Interviewer: The target is a thioesterase from Bacteroidota, with this sequence: MHDKFLDLATHPFKMRAFMLAKLPSAFFSGVQLRYIDSEKAIVSVPYRWFSTNPFKSTYFACLSMAAEMSTGILAMGHTYKKNPEVSMLVTRVEGNYLKKAKGITTFTCDEGHRIALMIKETLMTGKPTSLTVRSVGVDKYDDIIAEFNITWSFKSKIPTQKDR

The starting design is a 70-residue minibinder: DDEIEVEFEFVVDLPGGRRYRVRVKVTKKDGRISFTVTLTPLTDDDDDDDYGFVLTFVYEVLDFVFEALQ

The two are predicted to dock like this:
Amino acid sequence: MHDKFLDLATHPFKMRAFMLAKLPSAFFSGVQLRYIDSEKAIVSVPYRWFSTNPFKSTYFACLSMAAEMSTGILAMGHTYKKNPEVSMLVTRVEGNYLKKAKGITTFTCDEGHRIALMIKETLMTGKPTSLTVRSVGVDKYDDIIAEFNITWSFKSKIPTQKDR
Amino acid sequence: DDEIEVEFEFVVDLPGGRRYRVRVKVTKKDGRISFTVTLTPLTDDDDDDDYGFVLTFVYEVLDFVFEALQ
Repeated sequence: MHDKFLDLATHPFKMRAFMLAKLPSAFFSGVQLRYIDSEKAIVSVPYRWFSTNPFKSTYFACLSMAAEMSTGILAMGHTYKKNPEVSMLVTRVEGNYLKKAKGITTFTCDEGHRIALMIKETLMTGKPTSLTVRSVGVDKYDDIIAEFNITWSFKSKIPTQKDR
Repeated sequence: DDEIEVEFEFVVDLPGGRRYRVRVKVTKKDGRISFTVTLTPLTDDDDDDDYGFVLTFVYEVLDFVFEALQ
């Protein structure tokens, strides 16, 4: 993963500005990136969304956004400054709500190497790839609150020549 | 059997002319809720995406469904 991406993702102001611009519901729900490296991302979400939030999101939506972000930030890191550019898109989300949370829920995805391999495959072949990765949300006692399987599609942004 | 299963499908139109078919399946069994969301792009667009907005909308729809299934 590019060191410049890690600097941006861990920057206290730039990461918040990114979330406000691209993920405003997650930003106002208190979803926060807690840790990132080339293999793992950790994202937290509070149990209760704030009552002063103009984007009123429900409890289940907040869990889902945190899980999606833990996988998406890894994908963004591995597509960062690739040449040709690689687009990323969620095509499938599977969620399981196992236990009602009473505090902060922390989602972890540790499949960054698998994401990197699929992006490499797309760049080598010029063909779209897809990959299902897992994010698990736990409480402070390490009890599983929810688990998600999220499928990302990767496509190289190669200019298409029109048929003559 | 105690299992409830709901499936539905709709199309989302996004800024920039992007369109997605969204298929949703929600299952409730023994008080536990699971779901599957499938997003299929209906347009071939290489620009930056707003996938976060699409998913946020879908998650909010799912919360209404979950409340109805309680």

How does it sit?

Designer: Its third strand pairs with the target's strand from Thr91 to Tyr97, while its helix lies against the target's Phe60, Ala61, Ser64, Met65 and Glu68. All structures and binding effects here are computed estimates, untested by experiment.

Interviewer: The first trial is Y20F+T36P+F66L. The binder's Tyr20 touches the target's Leu89, Thr36 touches Arg92 and Glu94, and Phe66 touches Phe60 and Tyr97.

Designer: Predicted affinity falls sharply, and no reliable pose emerges. Proline lacks an amide hydrogen and may distort the pairing strand, though no replacement is isolated.

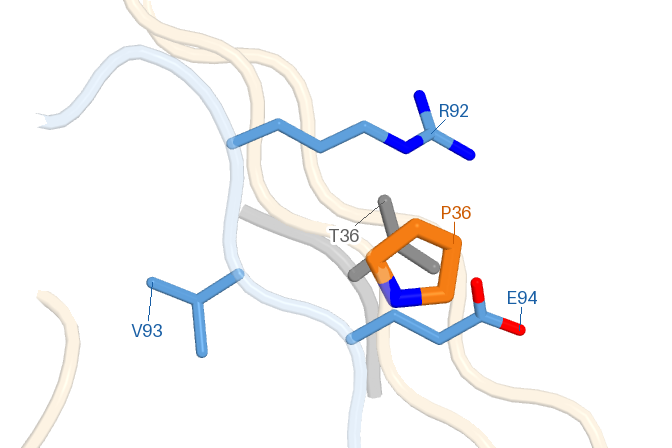
T36P is shown near the target's Arg92, Val93 and Glu94, with the old side chain gray, the new one orange and target residues blue. In every panel, a dashed line is a polar contact in that particular model; the description keeps to bonds found in a majority of the models.

Interviewer: And F53L+F66W? The binder's helical Phe53 has no consistent partner, while Phe66 meets the target's Phe60 and Tyr97.

Designer: The calculation disfavors it, and the placement is uncertain. Tryptophan may be too bulky there, or losing Phe53 may unsettle the binder.

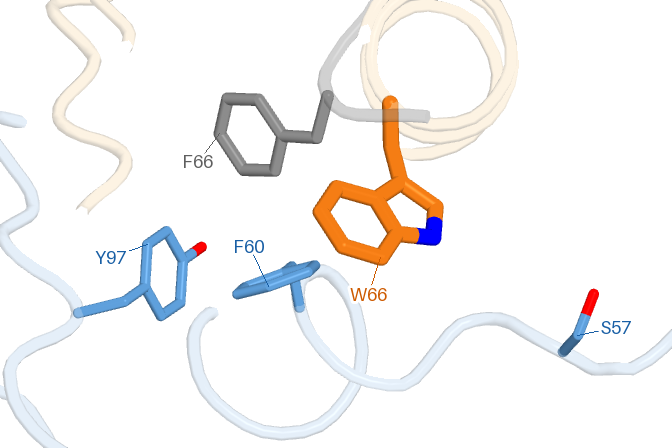
F66W is shown with the target's Ser57, Phe60 and Tyr97.

Interviewer: What about F35P+D44E? The binder's Phe35 pairs backbones with the target's Gly95 and contacts Val93, Tyr97 and Phe148. Asp44, in a loop, grazes the target's Lys155.

Designer: It is far less likely to bind, by the model, with no dependable pose. I suspect proline, which removes both the aromatic ring and a backbone hydrogen-bond donor.

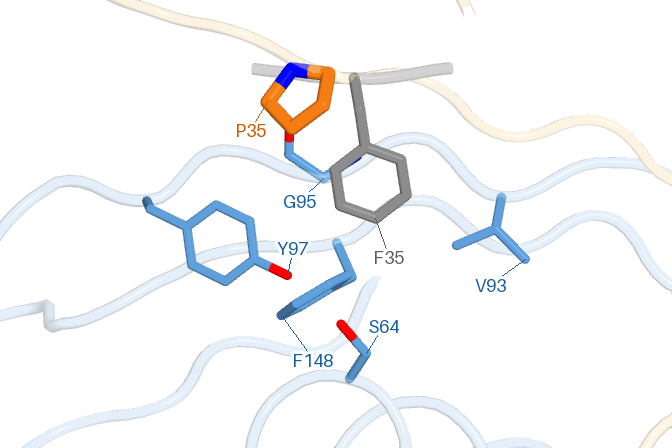
F35P, laid onto the earlier pose, is shown with the target's Val93, Gly95, Tyr97 and Phe148.

Interviewer: Y59I replaces the helical tyrosine lying against the target's Ala61, Ser64 and Met65.

Designer: That is predicted to destabilize the complex. Isoleucine keeps only Met65, suggesting that a short, branched side chain cannot cover this patch as a ring does.

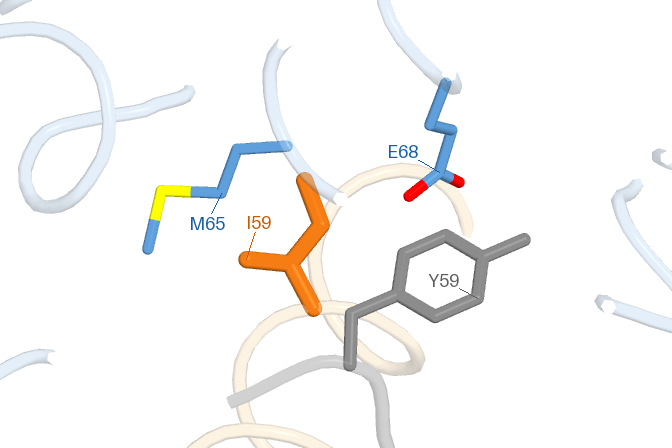
Y59I is shown near the target's Met65 and Glu68, with the old binder laid onto the new pose.

Interviewer: How does R32Y+L55I fare? Arg32, on the pairing strand, brushes the target's Tyr97 and Leu98. The helix's Leu55 rests against the target's Glu68 and Val90.

Designer: Predicted affinity falls steeply, leaving no trustworthy pose. Isoleucine branches near the backbone and may fit this helix poorly, but the tyrosine could also contribute.

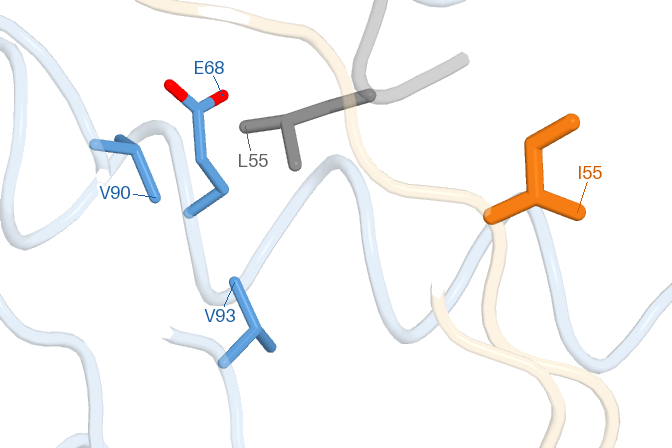
L55I, laid onto the earlier pose, is shown with the target's Glu68, Val90 and Val93.

Interviewer: Take T36V+V37I. The binder's Thr36 contacts the target's Arg92 and Glu94, and Val37 pairs backbones with Val93.

Designer: Predicted affinity rises, so this becomes the parent sequence. Those contacts persist, and the binder's Ile37 now also nestles against Val93. Both new residues suit strands, and isoleucine's extra carbon may fill a gap.

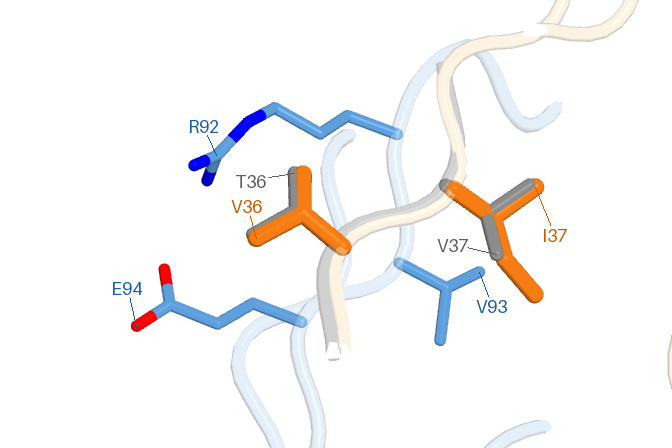
T36V+V37I is shown with the target's Arg92, Val93 and Glu94.

Interviewer: Y51E changes a helix residue that now touches the target's Leu89, Val90 and Trp152.

Designer: The calculation disfavors it. Glutamate gains a hydrogen bond to Val90's backbone but loses Trp152. Placing a charge against these nonpolar residues may cost more than the bond returns.

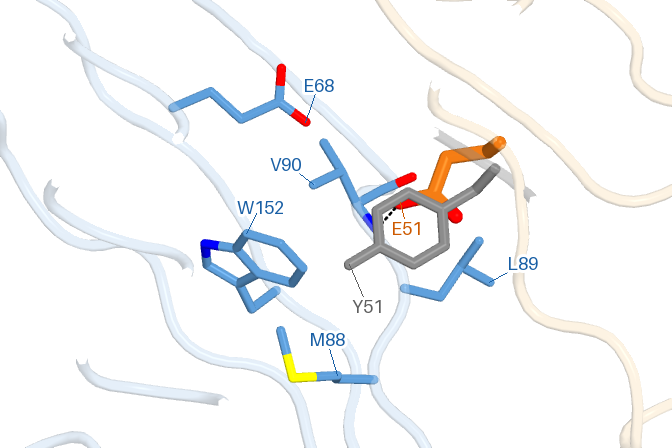
Y51E is shown with the target's Leu89, Val90 and Trp152.

Interviewer: And T56I? That helical threonine only skims the target's Ser25.

Designer: It is less likely to bind, by the model. Isoleucine sits against the target's Ser25 and Met65, so the contacts, which grow, don't explain the result.

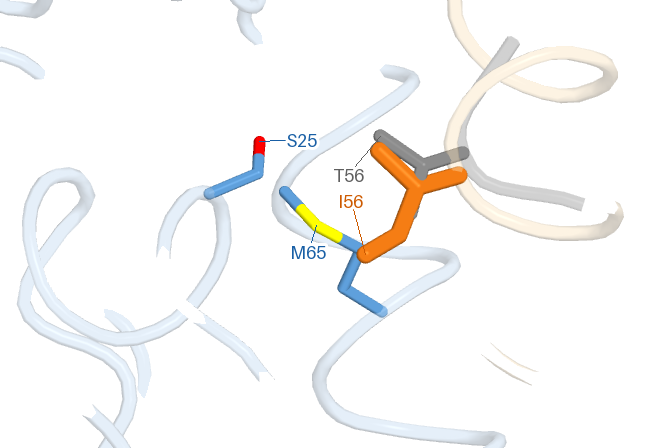
T56I is shown with the target's Ser25 and Met65.

Interviewer: Consider S34T+Y59H+F66Y. The binder's Ser34 touches the target's Asn96. Its Tyr59 covers the target's Ala61, Ser64 and Met65 and hydrogen-bonds to Glu68, while its Phe66 meets the target's Phe60 and Tyr97.

Designer: Predicted affinity falls, and the pose shifts. Threonine hydrogen-bonds to Asn96, histidine leaves Ser64, Met65 and Glu68 for Ser57, and the new tyrosine trades Tyr97 for Thr58. The more polar rings may seat the helix less well.

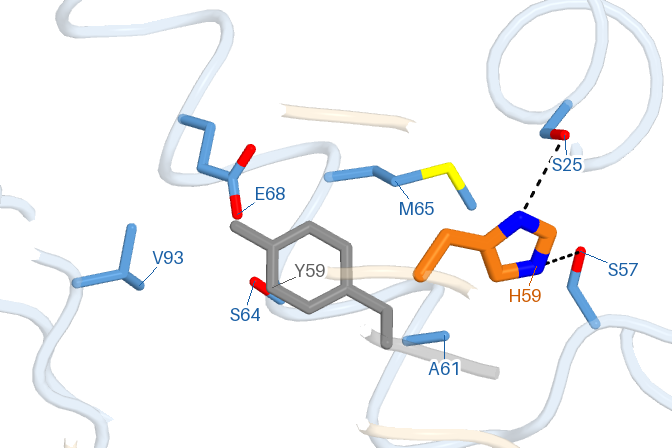
Y59H is shown with the target's Ser57, Ala61, Ser64, Met65 and Glu68.

Interviewer: What does I33F do? The binder's Ile33 pairs backbones with the target's Tyr97.

Designer: It is predicted to stabilize the complex and is carried forward. The pairing stays, with no clear new contact for the ring, so the reason is uncertain.

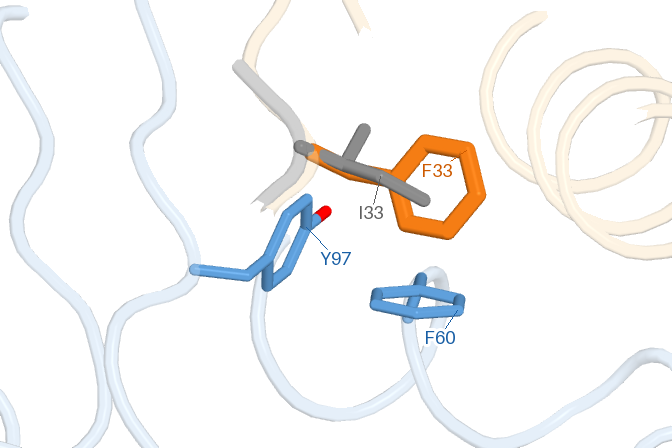
I33F is shown with the target's Phe60 and Tyr97.

Interviewer: F33Q then replaces that phenylalanine, still paired with the target's Tyr97.

Designer: Predicted affinity falls. The backbone bond survives, which points to the side chain: the target's nearby Phe60 and Tyr97 may prefer an aromatic neighbor to a polar one.

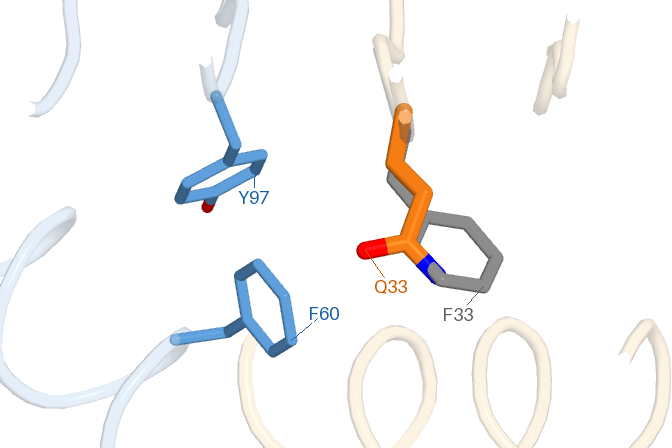
F33Q is shown with the target's Phe60 and Tyr97.

Interviewer: How about D63N+F66I? The binder's Asp63 touches the target's Ser57 and hydrogen-bonds to the backbones of Thr58, Phe60 and Ala61. Its Phe66 still meets the target's Phe60 and Tyr97.

Designer: The calculation favors it, and both replacements join the parent sequence. Asparagine hydrogen-bonds to Thr58 and Phe60's backbone, while isoleucine keeps both aromatic partners. A neutral amide may be easier to bury than aspartate, though the credit can't be divided.

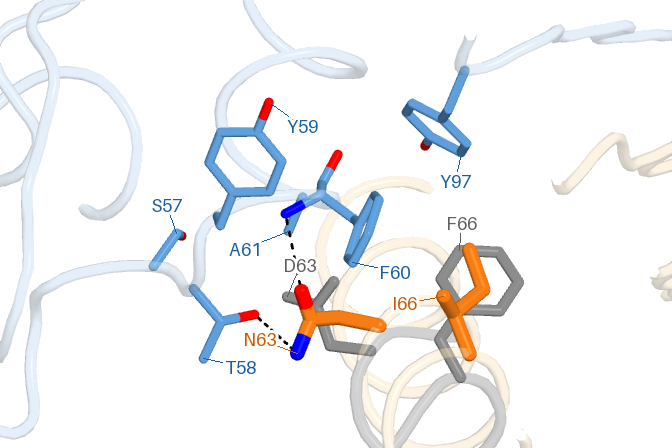
D63N+F66I is shown with the target's Thr58, Phe60, Ala61 and Tyr97.

Interviewer: Now R32V+Y51N+L62V. The binder's Arg32 brushes the target's Tyr97 and Leu98, Tyr51 touches Leu89, Val90 and Trp152, and the helical Leu62 grazes Ser64 and Tyr97.

Designer: This is more likely to bind, by the model, and all three stay. The binder's Val32 meets the target's Leu98, and Val62 meets Phe60. Asparagine gives up Trp152 and bonds to Val90's backbone, as glutamate does, but without a charge. That may help, or the valines may account for the gain.

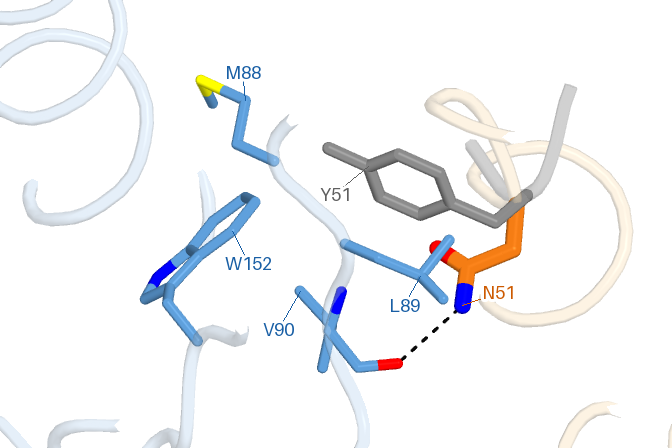
Y51N is shown with the target's Leu89, Val90 and Trp152.

Interviewer: And G52E+Y59F? The binder's Gly52 has no regular partner. Its Tyr59 covers the target's Ala61, Ser64, Met65 and Val93 and hydrogen-bonds to Glu68.

Designer: Predicted affinity rises, giving a new parent sequence. Phenylalanine covers the same patch without the hydrogen bond. Glutamate reaches the target's Leu23 and may steady the helix better than glycine, despite the like-charged Glu68 nearby. The binder's Asp49 also gains a salt bridge with the target's Lys22.

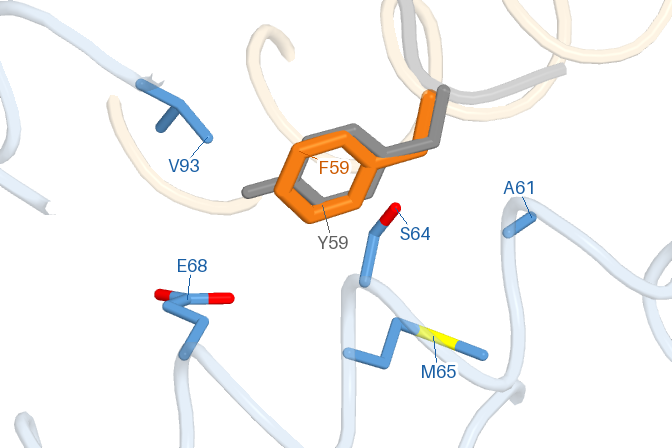
Y59F is shown with the target's Ala61, Ser64, Met65, Glu68 and Val93.

Interviewer: In V32A+F59E, the binder's Val32 starts against the target's Leu98, and Phe59 against Ala61, Ser64, Met65 and Val93.

Designer: The pair is predicted to destabilize the complex. Alanine keeps Leu98. Glutamate hydrogen-bonds to Ser64 but loses Met65 and Val93, and the target's Glu68 probably repels it.

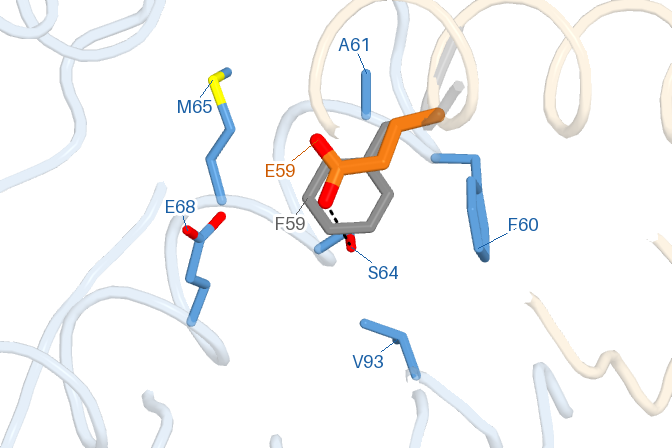
F59E is shown with the target's Ser64, Met65, Glu68 and Val93.

Interviewer: What of L55I+F59L? The binder's Leu55 touches the target's Glu68, Val90 and Val93, and Phe59 covers that same patch around Met65.

Designer: The calculation strongly disfavors it. Isoleucine retains only Val90, and leucine only Ser64. Both are hydrophobic, so shape and reach appear to matter.

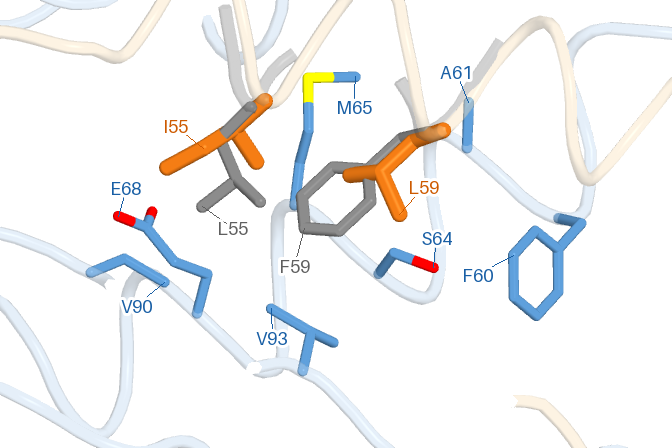
L55I+F59L is shown with the target's Ser64, Met65, Glu68, Val90 and Val93.

Interviewer: Which design comes out best?

Designer: The one carrying R32V+I33F+T36V+V37I+Y51N+G52E+Y59F+L62V+D63N+F66I. It has a confidently modeled interface and is far more likely than the start to bind, by the model.

Its sequence is: DDEIEVEFEFVVDLPGGRRYRVRVKVTKKDGVFSFVITLTPLTDDDDDDDNEFVLTFVFEVVNFVIEALQ

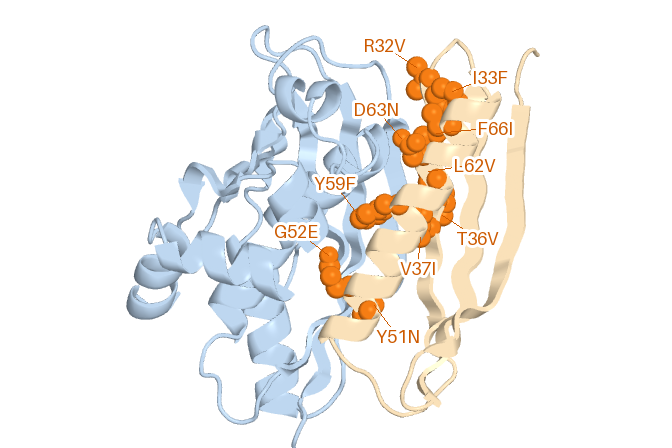
The final complex shows the target in pale blue and the binder in pale orange, with side chains that differ from the start as orange spheres.

Interviewer: What does this target want from a binder?

Designer: The predictions favor an unbroken strand whose positions 33, 35, 37 and 39 pair with the target's Tyr97, Gly95, Val93 and Thr91, with phenylalanine at 33 and 35 and branched nonpolar residues at 36 and 37. On the binder's helix, they favor leucine at 55 and phenylalanine at 59 over the target's Val90, Val93 and Met65. Compact hydrophobic residues at 62 and 66 suit the target's Phe60, and neutral amides at 51 and 63 bond to its backbone. Several of these preferences rest on combined replacements.

The predictions argue against proline in the pairing strand, glutamine at 33, glutamate at 51 or 59, isoleucine at 55 or 56, and giving up the six-membered ring at 59.